# Mutating a minibinder against phosphopantetheine adenylyltransferase

The target is phosphopantetheine adenylyltransferase from Buchnera aphidicola subsp. Acyrthosiphon pisum.

Target sequence: MNKTAIYPGTFDPITYGHLDIITRATKIFDSITIAISNNFTKKPIFNLKERIELTRKVTLHLKNVKKILGFNDLLANLAKKEKANILIRGVRTIFDFDYEIKLAAINKQIYPDLDSIFLLSSKEVSFISSSFVKEIAKYKGDIKPYLPKEAHSALLRKLNNDSIK

Starting binder: SIEEDALVIIAAALEFLMSNFVEDFDLSDVDPEDREEEREEMKTNAEKLLKRLEQLLEEFEGSDDDPSNRELLEEVIQALREFLEELKEQ

Every structure and reported effect comes from a computed prediction of the interface, not a measurement.

## 1. I10V/F16W

This mutant is predicted to bind far less tightly than its parent, the best design so far (here, the starting binder). In binder helix 1, the smaller V10 still packs on target I106, while W16 only grazes target T41. The binder's loop loses a salt bridge to target K42 and a hydrogen bond to S131, though neither mutation clearly explains this.

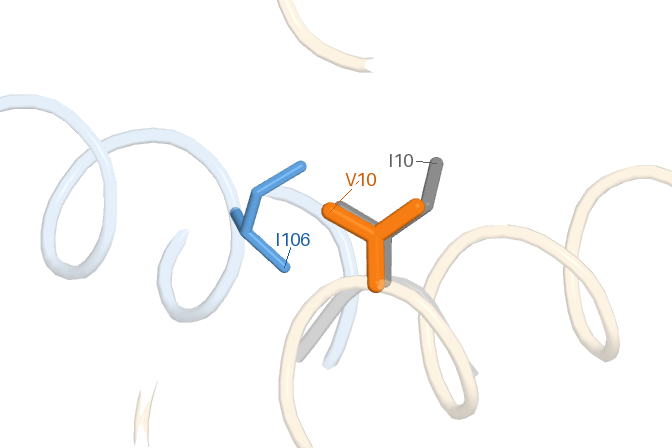
I10V beside target I106, with the old side chain gray, the new one orange and target residues blue. In every panel, a dashed line is a polar contact in that particular model; the text goes by what most predictions agree on, which may be fewer bonds.

## 2. L7M/I10Q/E15Y

For L7M/I10Q/E15Y, predicted binding is much lower, with no reliable pose. The parent's I10 packs on target I106, and its E15 lies against target L74, L75 and L103, hydrogen bonding to the L75 backbone. A polar glutamine and a bulky tyrosine may suit these sites poorly.

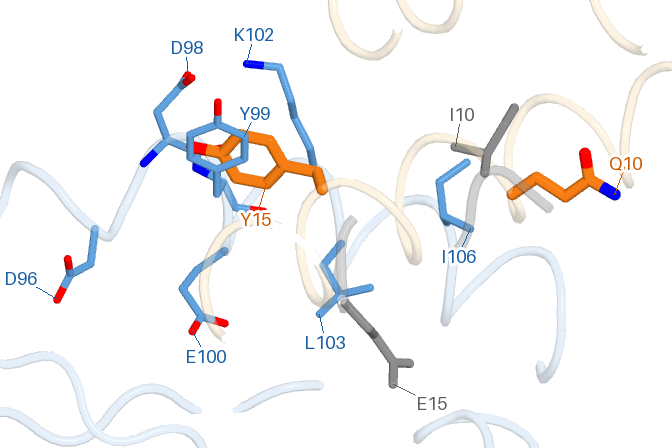
E15Y and I10Q laid onto the parent's pose, near target Y99, K102, L103 and I106.

## 3. V8I/N45Y

The computed verdict on V8I/N45Y is neutral. Binder I8 packs on target L74 as valine does, and Y45 in helix 2 adds packing on target F40. The extra hydrophobic contact brings no clear gain, so the parent stays.

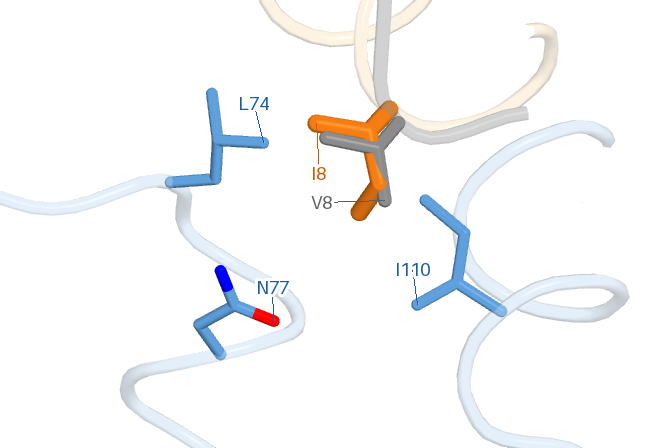
V8I near target L74, N77 and I110.

## 4. L7Q/D34L/L72W

This mutant's affinity is estimated to be far below the parent's. Binder Q7 keeps its packing and adds a hydrogen bond to target Q109, while L34 and W72 retain their predecessors' contacts. Binder L17 and V22 lose packing on target Y99 and D96, respectively, perhaps because the bulky tryptophan displaces helix 1.

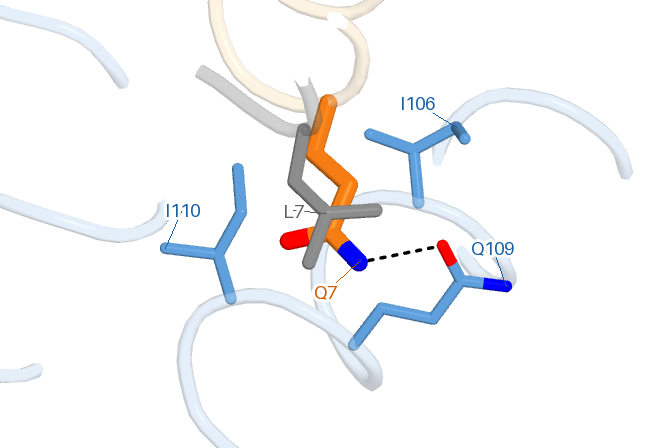
L7Q near target I106, Q109 and I110.

## 5. E15D/D24Y/E41R

Against the target, this form is predicted to perform much worse than the parent. Binder D15, one methylene shorter, loses glutamate's packing and backbone hydrogen bond, and Y24 gives up the salt bridge to target K42. A new hydrogen bond from binder R41 to the target T41 backbone apparently cannot compensate.

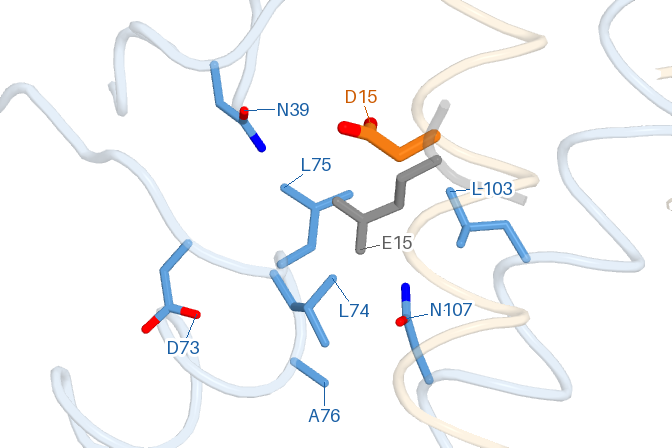
E15D near target L74, L75 and L103.

## 6. A11E/E75T

According to the prediction, A11E/E75T binds far worse than the parent, and its pose is uncertain. Binder A11 lightly contacts target L74, L103, I106, N107 and I110, a mostly hydrophobic hollow probably ill suited to glutamate. E75T also removes the charge in helix 3 that pairs with target K102.

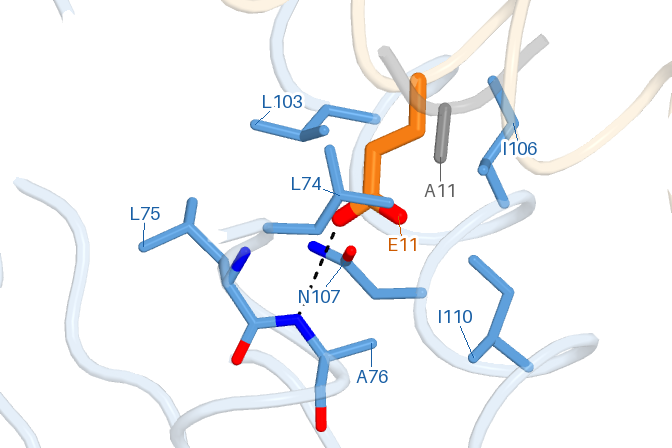
A11E among target L74, L103, I106, N107 and I110.

## 7. E15Y/L27I

E15Y/L27I is expected to bind much more weakly than the parent. No dependable pose emerges, as with the earlier Y15 mutant. A rigid ring may not fit where glutamate reaches the target L75 backbone, although the loop mutation, at a residue that packs on target K42, could contribute.

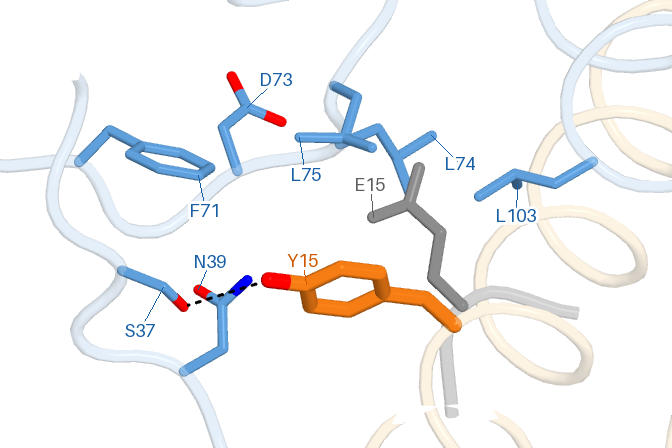
E15Y near target D73, L74, L75 and L103.

## 8. L7A/F25P

For L7A/F25P, predicted binding is higher, and this mutant becomes the parent. Binder A7 packs on target I106 and I110 rather than Q109 and I110, so a smaller side chain may let helix 1 settle closer. P25 barely reaches the target but could stiffen the loop, where binder D24 gains a backbone hydrogen bond to target K42 and binder D29 switches its salt bridge from K42 to K138. Either mutation could be responsible.

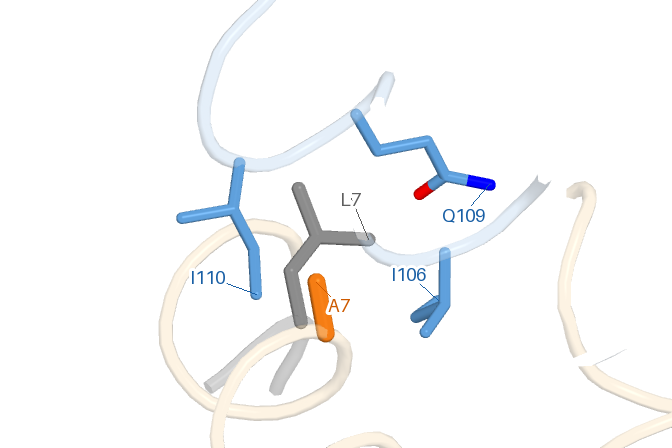
L7A near target I106, Q109 and I110.

## 9. A11N/N69T

The computed verdict on A11N/N69T is strongly unfavorable, and the binder cannot be placed with confidence. A larger, polar residue again faces the hollow beside target L103 and I106, suggesting that position 11 needs to stay small. N69T also replaces a hydrogen-bond partner of target Q109.

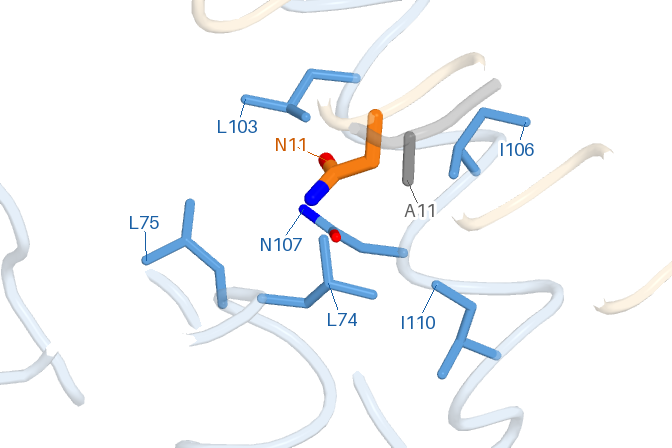
A11N among target L74, L103, I106 and N107.

## 10. M18W/E23D/D29E

This mutant's affinity is estimated to be lower than the parent's. Binder W18 trades methionine's packing on target Y99 and E100 for packing on R89 and a hydrogen bond to E100. Binder D23 hydrogen bonds to target T10, but E29 loses the salt bridge to target K138. Binder L14 also leaves target Y99, so poorer packing on that ring may outweigh the gains.

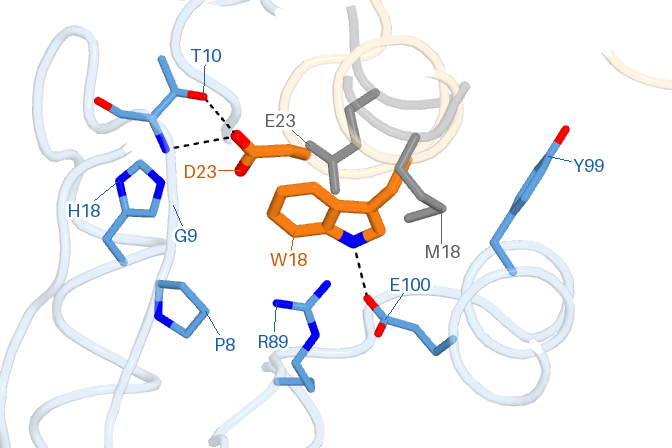
M18W and E23D near target T10, R89, Y99 and E100.

## 11. A12P/D29N/L72T

This form is predicted to perform on a par with the parent, which stays. Binder P12 gains packing on target F40 and L74, while T72 loses contact with target K102. Binder N29 exchanges the salt bridge to target K138 for a hydrogen bond to the S131 backbone. Gains and losses may cancel.

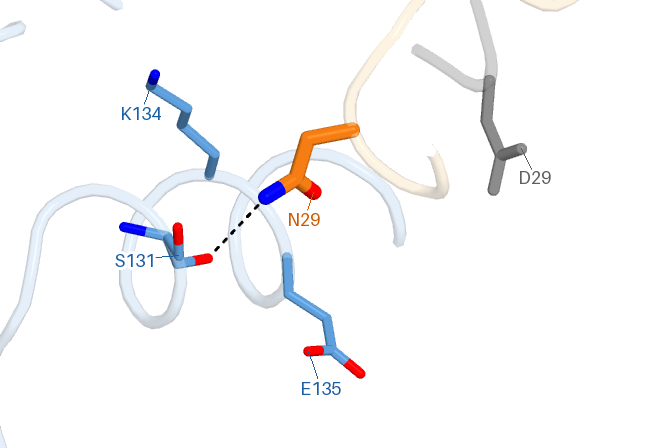
D29N near target S131, K134 and E135, with the parent laid onto the new pose.

## 12. L17Y/F21H/E75A

According to the prediction, this mutant binds much worse than the parent. Binder Y17 still packs on target Y99, but H21 makes no lasting contact, and binder L14 and V22 come off that ring. A75 cannot form the salt bridge to target K102. Both losses plausibly matter.

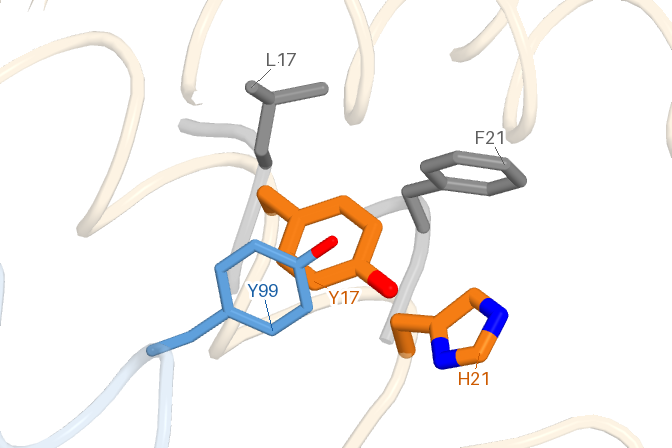
L17Y and F21H beside target Y99.

## 13. L14Y/E37Q/N69D

This mutant is predicted to bind less tightly than the parent. Binder Y14 keeps leucine's contacts with target Y99, K102 and L103, and D69 still hydrogen bonds to target Q109. The clearest loss is binder E37's salt bridge to target K43, though tyrosine may also fit less comfortably.

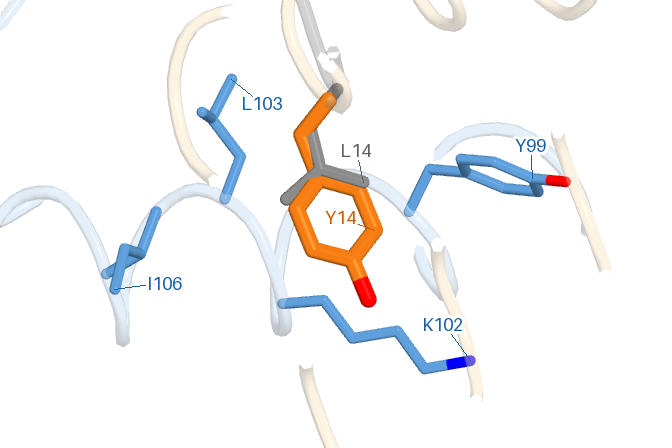
L14Y among target Y99, K102, L103 and I106.

## 14. A7M/E15D/E75D

For A7M/E15D/E75D, predicted binding is far lower. Binder M7 adds contact with target Q109, but D15 loses the hydrogen bond to the target L75 backbone, and D75 touches target K102 without a salt bridge. Both aspartates keep the charge, so the missing reach probably matters.

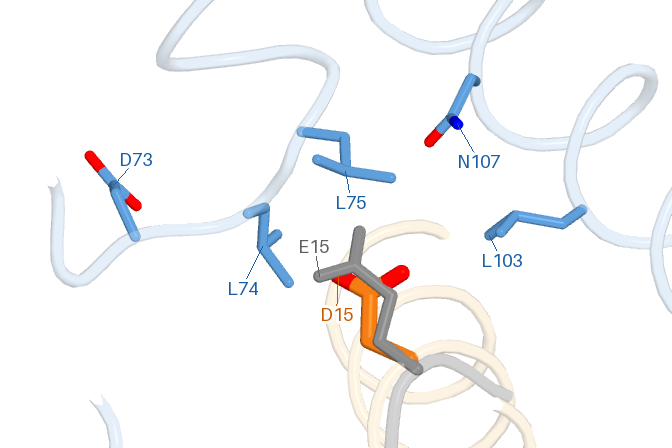
E15D near target L74, L75 and L103.

## 15. E15T/M42A

The computed verdict on E15T/M42A is unfavorable. Binder T15 only brushes target L103, and A42 in helix 2 loses methionine's packing on target T41 and K42. The pose shifts, possibly because two supports are shortened at once.

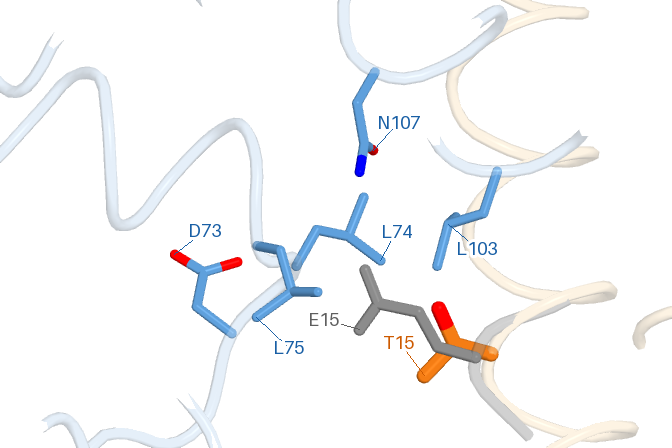
E15T near target L74, L75 and L103.

## 16. V22A/E23G/E38Q

This mutant's affinity is estimated to be close to the parent's, and it is not carried forward. Binder A22 keeps only its contact with target Y99, and Q38 preserves the hydrogen bond to the target K43 backbone. G23 removes a negative charge near target E100, a relief that may offset binder D24's lost bonds to target K42 and S131.

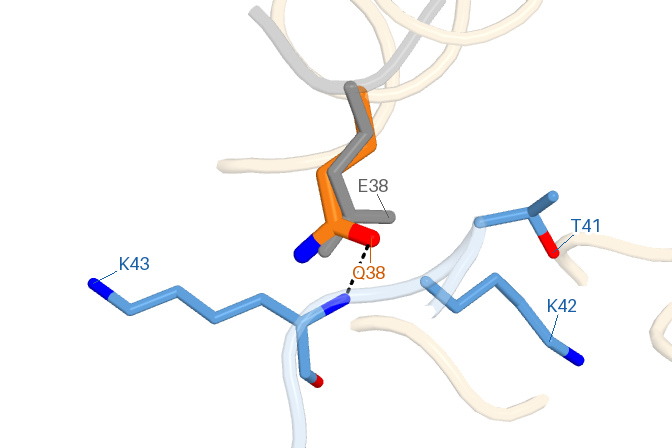
E38Q near target T41, K42 and K43.

## 17. A7G/V8A/E23S

This form is predicted to perform worse than the parent. Binder G7 loses alanine's packing on target I106 and I110, while A8 remains marginal. S23 removes the like charge near target E100, but any benefit seems outweighed, perhaps because glycine offers little surface and destabilizes helices.

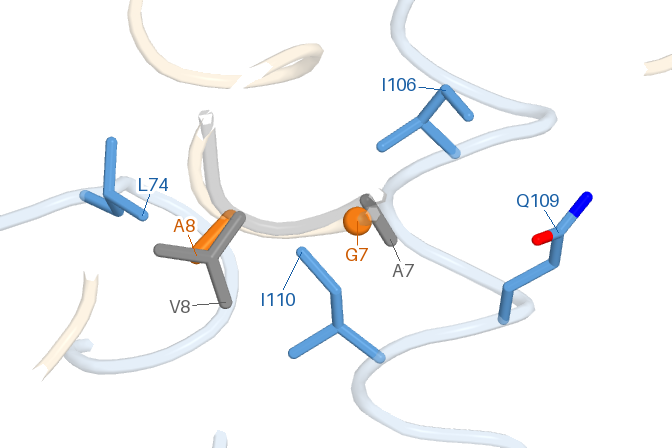
A7G and V8A near target L74, I106 and I110.

## 18. F21R/D26K/E38V

According to the prediction, this mutant binds better than the parent, and it is kept. Binder R21 hydrogen bonds to target Y99, which phenylalanine only grazes. K26 keeps the backbone hydrogen bond to target K42 while removing a negative charge near target E135. V38 gives up the hydrogen bond to the target K43 backbone, but binder D24 and V30 gain packing on K42. No single mutation can be credited.

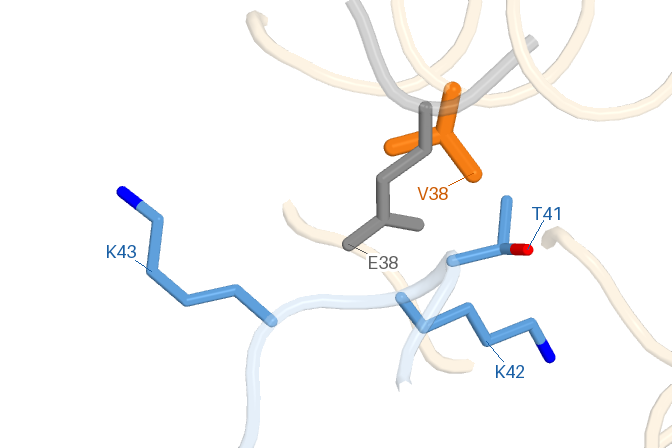
E38V near target T41, K42 and K43.

## What the predictions favor

The best design carries L7A/F21R/F25P/D26K/E38V and is predicted to bind better than the starting binder, with a confidently modelled interface.

Final binder: SIEEDAAVIIAAALEFLMSNRVEDPKLSDVDPEDREEVREEMKTNAEKLLKRLEQLLEEFEGSDDDPSNRELLEEVIQALREFLEELKEQ

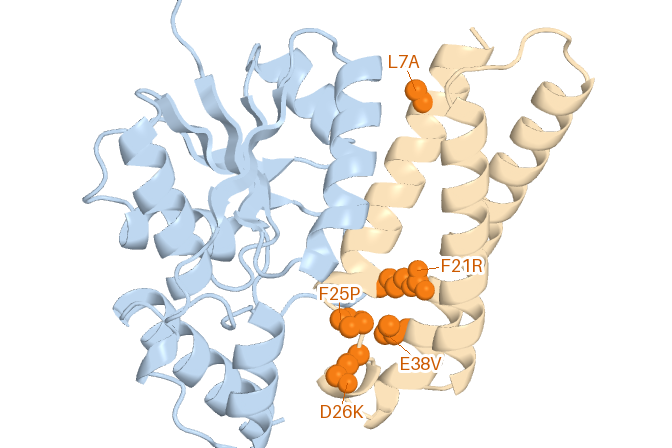
The final complex, with the target pale blue, the binder pale orange and the side chains that differ from the start as orange spheres.

Every mutant combines mutations, so these preferences are inferences. Binder helix 1 carries the hydrophobic contact. The predictions favor alanine at 7 and 11 and isoleucine at 10 beside target I106, with flexible or aliphatic L14, L17, M18 and V22 around target Y99, and R21 hydrogen bonding to it.

Long acidic side chains are favored at binder 15, reaching the target L75 backbone, and binder 75, pairing with target K102. Every mutant replacing either glutamate fares worse. The binder's loop and M42 hold target K42, while position 29 appears more tolerant.

The predictions disfavor larger polar residues at binder 11, glycine at 7, and bulky aromatics at 14, 15, 17, 18 or 72. New contacts seem to help little when packing on target Y99 or the reach of those two glutamates is lost.